Designing a minibinder against an Enterococcus DUF6932 family protein

The target is a DUF6932 family protein from Enterococcus, possibly one domain of it: MVLNQEFEKRAIAFDANGNYIPGIHQVTMQEFEELFIKNMPQSSTRKRNLDGLRNFFDSDIMNHCQQAITKIWIDGSFCTNKENPNDIDGVIFLDPHPSKLEITNNFLSRFNEWHFLAHEKFYSDLYPIYDVGVITPNIDDYLSIMPREDVHGLIQQFDHDMKYWMGQFSFDRNRNPKGIFEIITDGGVLS

The starting binder, and first incumbent, is: MTELEEIKAKLEEIEKSGDLEALKALNVRASSAAMSPPPDFDADDMDALKEILFRIYKLLKKLQ

Predicted structure:
């Protein structure tokens, strides 16, 4: 496959610590697979890990909340030039829209159960947060059923949660900068 | 005492007592910290919380 010139520049930009260039890089699953599997054919773990992530998203647990997933962030050693990362680290973004609350509350109430299953059976170390970015474009839907002060409280809390993971994923443990990969889902499906 | 230190201390007490209802409450508390981390949690704090969550997970399976 031939990568476009801008994507090829990003594929070459691993630094001396093995980290990808800083920033939030929006990619498709195909682009992500090219960068971290096909361009790294000597890895014995990378295909297993990404297949695990896909299989988790196709699992019965995720099928129940699928329509509430808006995007994911991927980070950790999988998004470096490490040959054999042990897993994928990620954050699942959930739609906080009131019409989705039954689904998302049920999913989150089972966090401890599915979190360790995802890691042990699907090689995926995943944390869920609500997607603050979809509130403002749909603000009238929230204001129709709750006071403005409650909507502002949701925005503040979910913005803090997102910034926490942005901070954790943007730097390694020695505070060296590194990149985050973002995949927008299509109806909750990784594609 | 930090939130993480409190959670760990309560888990150690529950591991001795076998109090299932206390363990369920601690699971909610620890899970909430993982899904909405305190602003001062660094990567080491999250690693420690994950270890605590795993101990809670295993103990829940044993007592249920």
């Amino acid at each position: 496959m031939v990568l476009n010139q801008e994507f090829e520049k990003r594929a070459i930009a691993f630094d001396a610590n093995g980290n990808y260039i800083p920033g939030i890089h929006q990619v498709t699953m195909q682009e992500f697979e090219e960068l971290f599997i096909k361009n790294m054919p000597q890895s014995s773990t990378r295909k297993r890990n990404l297949d695990g992530l896909r299989n988790f998203f196709d699992s019965d647990i995720m099928n129940h909340c699928q329509q509430a997933i808006t995007k994911i962030w991927i980070d950790g050693s999988f998004c470096t030039n490490k040959e054999n990362p042990n897993d994928i680290d990620g954050v699942i973004f959930l739609d906080p829209h009131p019409s989705k609350l039954e689904i998302t509350n049920n999913f989150l109430s089972r966090f401890n159960e599915w979190h360790f299953l995802a890691h042990e059976k699907f090689y995926s170390d995943l944390y869920p947060i609500y997607d603050v970015g979809v509130i403002t474009p749909n603000i009238d839907d929230y204001l129709s059923i709750m006071p403005r002060e409650d909507v502002h409280g949701l925005i503040q809390q979910f913005d803090h949660d997102m910034k926490y993971w942005m901070g954790q994923f943007s730097f390694d443990r020695n505070r060296n900068p590194k990149g985050i990969f973002e995949i927008i889902t299509d109806g909750g499906v990784l594609s | 005492m930090t939130e993480l230190e409190e959670i760990k201390a309560k888990l150690e007490e529950i591991e001795k007592s076998g109090d299932l209802e206390a363990l369920k409450a601690l699971n909610v508390r620890a899970s909430s910290a993982a899904m909405s981390p305190p602003p001062d949690f660094d990567a080491d704090d999250m690693d420690a919380l994950k270890e605590i969550l795993f101990r809670i997970y295993k103990l829940l399976k044993k007592l249920q």

Every structure and outcome here comes from computation, not from a laboratory measurement.

A34K with K50G leaves the starting design a far weaker predicted binder. In the incumbent, Ala34 of helix 2 sits against the target's Phe111 and Tyr127, while Lys50 of helix 3 lies along target Phe116 and forms a salt bridge with Asp125. The mutant cannot be placed reliably on the target. Lysine may crowd the aromatic rings, and glycine gives up a charge and tends to loosen helices, so either edit could be responsible.

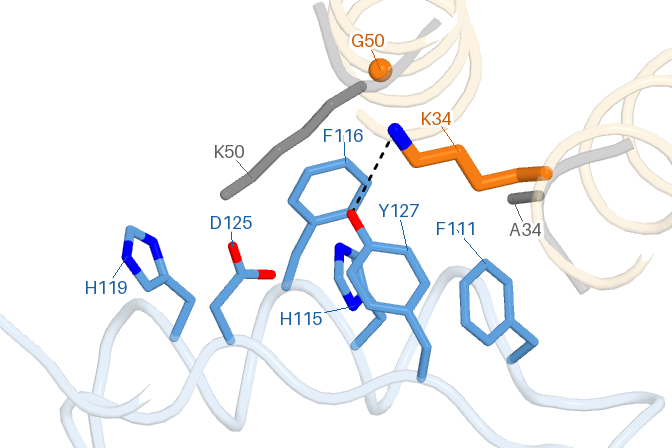
A34K and K50G, with old side chains in gray, new ones in orange, and target residues including Phe111, Phe116, Asp125 and Tyr127 in blue. Dashes in these pictures mark polar contacts in a single prediction; the text goes by what most predictions agree on, which may be fewer bonds.

Following M46D and F54E, both in helix 3, the complex shows impaired predicted binding. The binder's Met46 rests among the target's Tyr127, Tyr164 and Trp165, whereas aspartate instead hydrogen-bonds to Tyr164 and Gln168. Glu54 still meets target Phe116, but the binder's Asp44 loses its salt bridge to target Arg173. The new hydrogen bonds probably do not repay the cost of putting charges against aromatic surfaces.

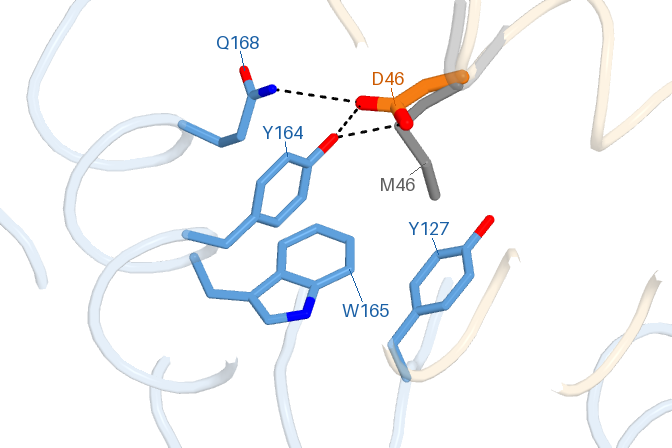
M46D with target Tyr127, Tyr164, Trp165 and Gln168.

Against the incumbent, the M46Y and D47N mutant is predicted to be weaker. Tyr46 reaches the same target aromatics as methionine did. Next to it on helix 3, neutral Asn47 gives up aspartate's salt bridge to target Arg173, and the bridge from binder Asp44 goes too. Lost charge pairing is a plausible cause, though tyrosine's bulk may contribute.

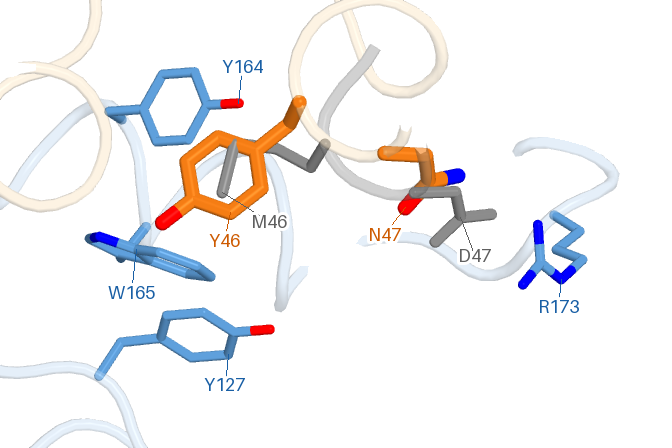
M46Y and D47N with target Tyr127, Tyr164, Trp165 and Arg173.

P37E and P38Y, in the loop between helices 2 and 3, greatly weaken predicted affinity. The binder's Pro37 lies against target Tyr164, which Pro38 only grazes. No dependable bound arrangement emerges for the mutant. Proline restricts the backbone, so replacing two may leave the loop too flexible.

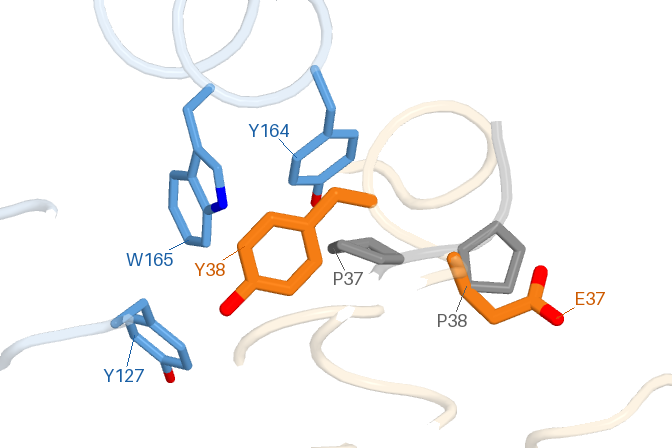
P37E and P38Y laid onto the earlier design's pose, with target Tyr127, Tyr164 and Trp165.

Introduced together, A34E and A43P give a computed affinity that is severely compromised. Glutamate brings bulk and charge to where the binder's Ala34 meets target Phe111 and Tyr127. Ala43, early in helix 3, only brushes target Gln168 and Arg173. The more intimate contact makes A34E the likelier culprit, but the mutant's position on the target is too uncertain to check.

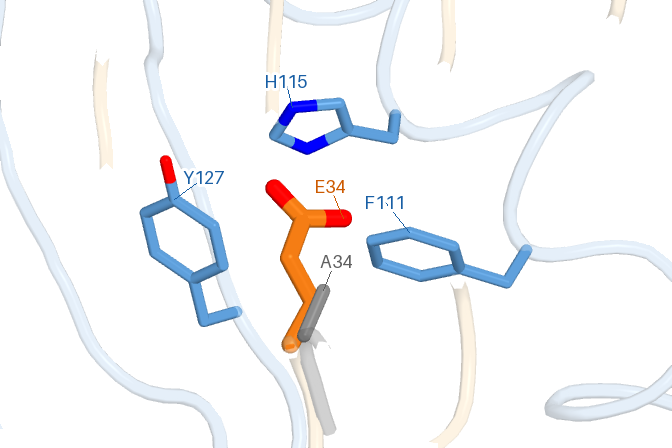
A34E with target Phe111, His115 and Tyr127.

Given D47N and K50A, the binder is expected to bind far worse. These helix 3 edits remove the charges that pair Asp47 with target Arg173 and Lys50 with target Asp125, along with the lysine chain lying on target Phe116. The mutant finds no convincing placement, consistent with those pairs helping to orient the helix.

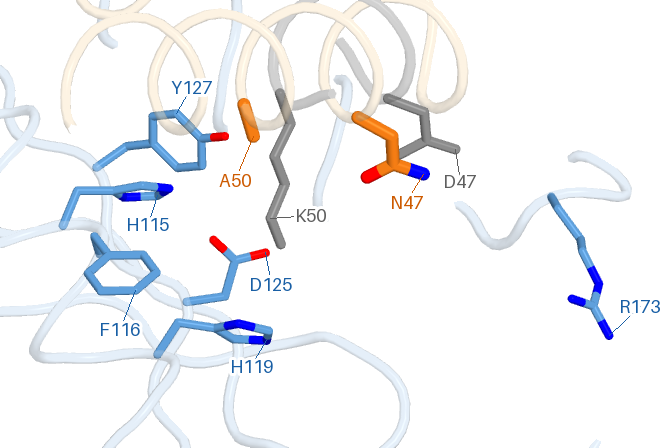
D47N and K50A with target residues including Phe116, Asp125 and Arg173.

M35Y with M46V makes a much weaker binder in the prediction. Met35 of helix 2 nestles among the target's Leu108, Phe111 and Pro128, and binder Met46 reaches the aromatic cluster around target Trp165. The new contacts are uncertain. A rigid tyrosine may not fit the first site, while valine may be too short for the second.

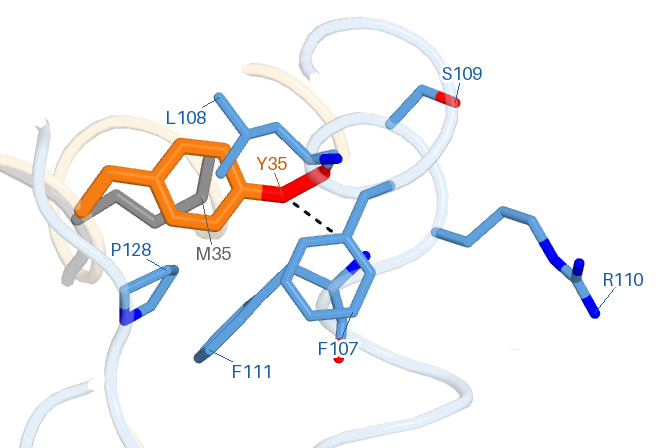
M35Y with target residues including Leu108, Phe111 and Pro128.

After the loop edits S36T and P37F, modelled binding is badly impaired. The binder's Ser36 hydrogen-bonds to target Asp161 and Gln157, beside the contact between Pro37 and target Tyr164. Threonine keeps the hydroxyl but adds a methyl, and phenylalanine is larger than proline and frees the backbone. Either could distort the loop, though there is no trustworthy complex to inspect.

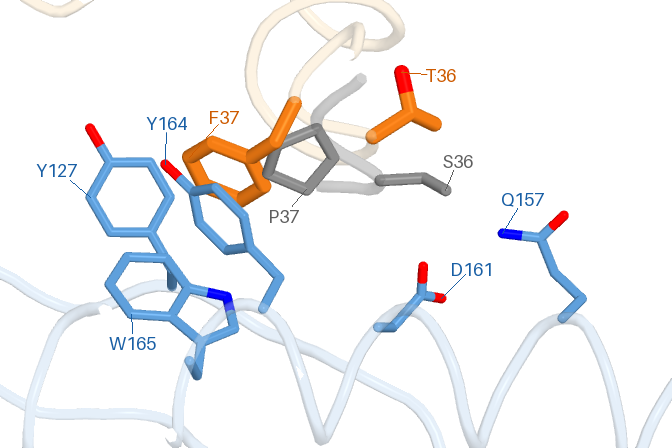
S36T and P37F with target residues including Gln157, Asp161 and Tyr164.

Compared with the incumbent, the A33V and A43P mutant is predicted to be stronger. Position 33, in helix 2, has no lasting target contact before or after, and Pro43 skims target Gln168 and Arg173 just as alanine did. The contacts do not explain the gain; proline may steady the start of helix 3. Both edits are carried forward in the new incumbent, and the tolerance of Pro43 further implicates A34E in the earlier pairing.

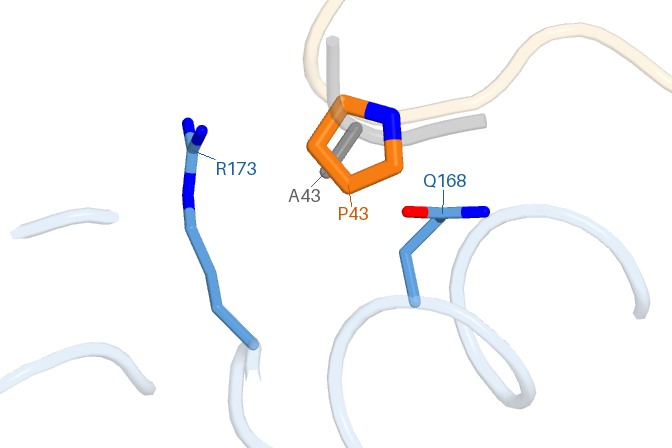
A43P with target Gln168 and Arg173.

S31P and L53V sharply weaken predicted affinity. In the incumbent, Ser31 of helix 2 touches target Phe111, and Leu53 of helix 3 leans on target Phe116 and makes a backbone hydrogen bond with Asn112. The mutant has no reliable docking position. Proline within a helix breaks its hydrogen bonding, and valine suits helices less than leucine, so the binder's own shape may suffer.

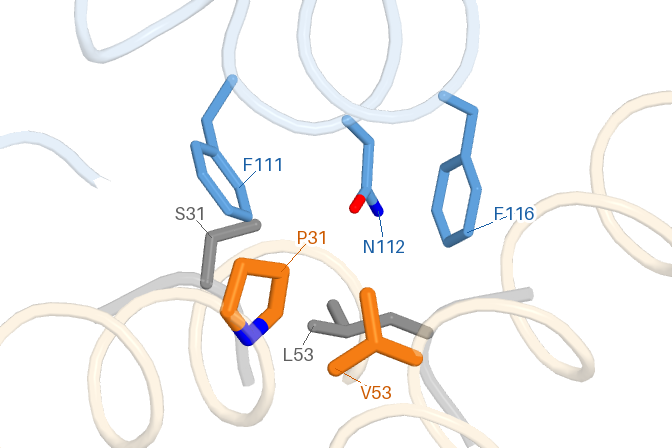
S31P and L53V with target Phe111, Asn112 and Phe116.

Placed in the binder, A34F and I56V give a heavily compromised predicted affinity. Ile56 of helix 3 hardly reaches target Asn112, whereas binder Ala34 sits directly on target Phe111. The mutant's contacts cannot be read with confidence. Positive, negative and aromatic replacements for Ala34 have all accompanied large losses, suggesting a shortage of room.

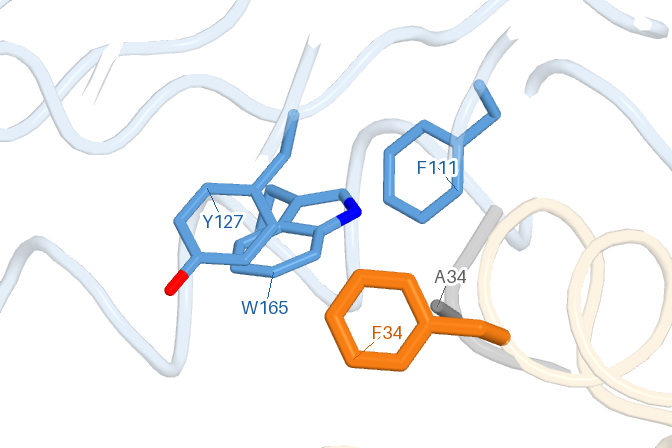
A34F with target Phe111, Tyr127 and Trp165.

If the binder receives N27H and F54Y, it is expected to bind much worse. In helix 2, His27 touches target Asn112 without the hydrogen bond that asparagine made, and binder Leu53 loses its backbone bond to the same residue. Tyr54 stays against target Phe116. Disturbance around Asn112, or an added hydroxyl at a nonpolar contact, might account for the drop.

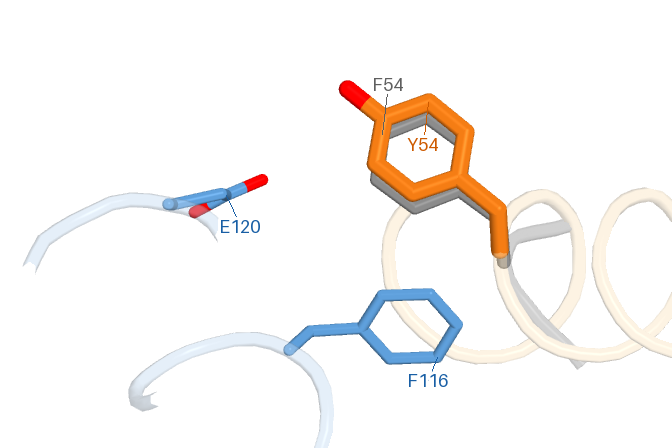
F54Y with target Phe116 and Glu120.

P43K with F54M leaves an about equally good predicted binder. Lys43 hydrogen-bonds to the backbone of target Gln168 and Phe171 and lies against Asp172 and Arg173, while Met54 keeps the contact with target Phe116. Position 54 apparently can do without a ring. The added contacts bring no net gain, and the incumbent stays.

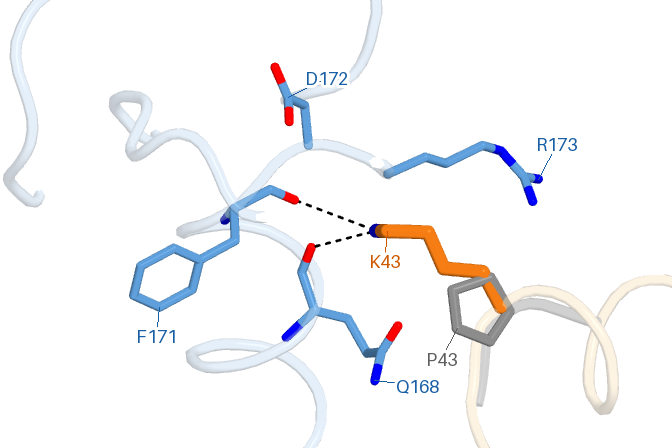
P43K with target Gln168, Phe171, Asp172 and Arg173.

Following P37A and Y57W, the complex shows greatly impaired computed binding. The incumbent's Pro37 rests on target Tyr164 and makes a backbone hydrogen bond with His160. Tyr57, in helix 3, spans target Asn112, Glu113 and Phe116. Alanine may slacken the loop and tryptophan may be too broad, but the mutant's placement is too doubtful to tell.

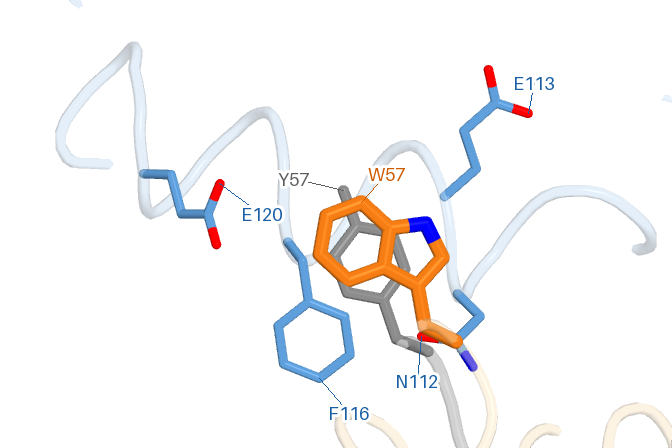
Y57W with target Asn112, Glu113, Phe116 and Glu120.

Set against the incumbent, the P37Y and F41S mutant is predicted to be far weaker. The loop residues Pro37 and Phe41 both press on target Tyr164, and serine cannot supply phenylalanine's nonpolar surface. No credible complex results. Each replacement of Pro37 has come with a large loss, though always alongside another edit.

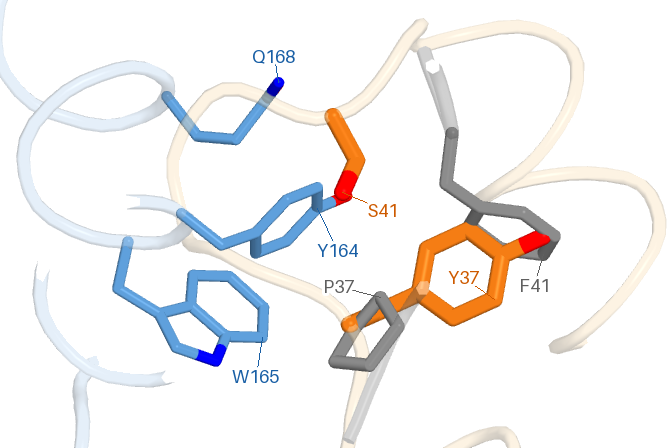
P37Y and F41S laid onto the earlier design's pose, with target Tyr164, Trp165 and Gln168.

M35I and P43D leave predicted affinity about as it is. Ile35 keeps methionine's contacts with target Leu108, Phe111 and Pro128, suggesting that this patch accepts another aliphatic side chain. Asp43 gains a hydrogen bond to target Gln168, while binder Asp44 loses its salt bridge to target Arg173, perhaps an even trade. Neither edit is kept.

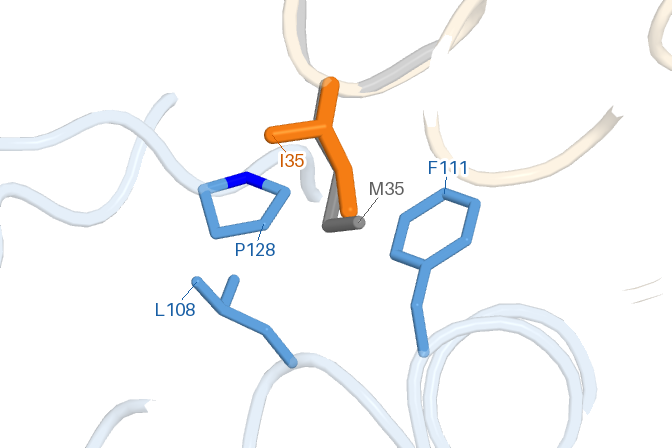
M35I with target Leu108, Phe111 and Pro128.

Introduced into the binder, N27H and P39A give a compromised modelled affinity. This time His27 does hydrogen-bond to target Asn112, yet binder Leu53 again loses its backbone bond there, and Tyr57 parts from target Glu113. In the loop, Ala39 scarcely reaches target His160, on which proline rested. Histidine may crowd its neighbours, although the looser loop contact could also matter.

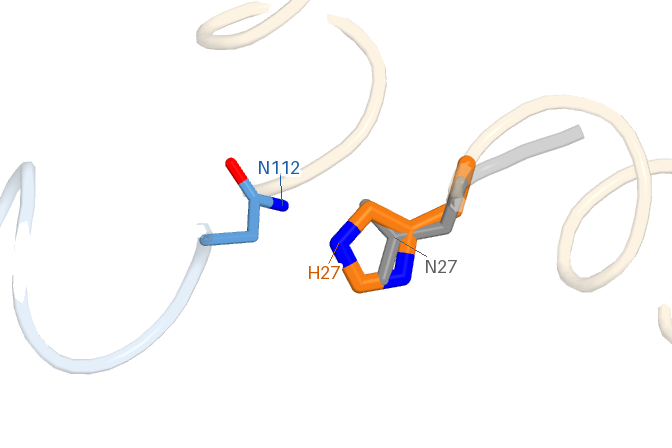
N27H with target Asn112.

Given N27A and L60K, the binder is expected to bind far better. Ala27 gives up the hydrogen bond to target Asn112, and Lys60 supplies one from helix 3, where leucine had no stable contact. The binder's Lys50 and Phe54 now meet target His115, and Phe54 also reaches target His119, although Leu53 leaves target Phe116. The pair may let helix 3 settle more favorably, but neither edit can be credited alone. Both are carried forward.

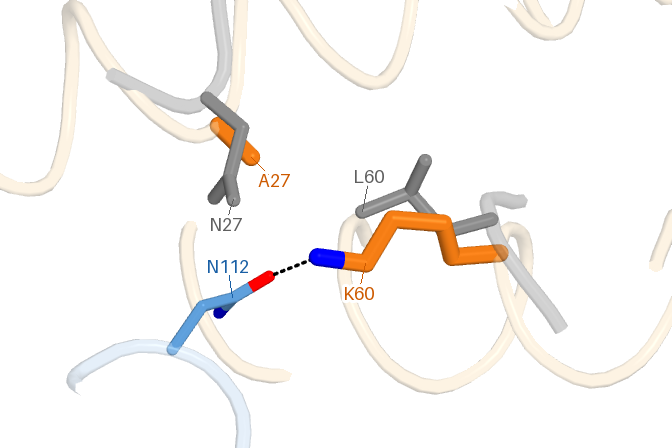
N27A and L60K with target Asn112.

The best design overall carries N27A, A33V, A43P and L60K, and is predicted to bind far better than the start, with a confidently modelled interface: MTELEEIKAKLEEIEKSGDLEALKALAVRASSVAMSPPPDFDPDDMDALKEILFRIYKLKKKLQ

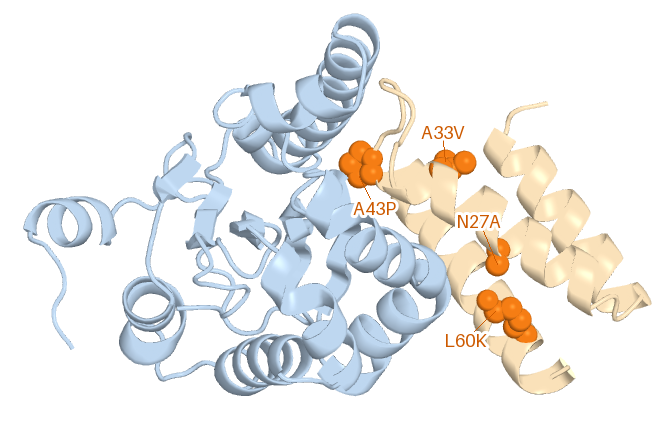
The whole final complex, with the target in pale blue, the binder in pale orange, and side chains that differ from the start as orange spheres.

The predictions favor a binder that covers this target's aromatic surfaces with closely fitting nonpolar side chains, flanked by polar partners. Because edits came in pairs, each positional preference is an inference. On helix 2, they favor a small Ala34 against target Phe111 and Tyr127, and methionine or isoleucine at 35 for the patch around target Leu108. In the loop, they favor keeping Ser36 for target Gln157 and Asp161, Pro39 for target His160, and Pro37 and Phe41 for target Tyr164.

On helix 3, they favor a flexible, nonpolar Met46 among target Tyr127, Tyr164 and Trp165, acids at 44 and 47 facing target Arg173, and Lys50 facing target Asp125. Phenylalanine or methionine at 54, together with Tyr57, covers target Phe116. Target Asn112 is best served by a small residue at binder position 27 combined with lysine at 60, while position 43 accepts proline or either charge.

The predictions argue against anything bulky at binder position 34, histidine at 27, acids or tyrosine at 46 and 54, replacing Pro37, removing the charges at 47 and 50, and putting proline or glycine in the body of a contacting helix.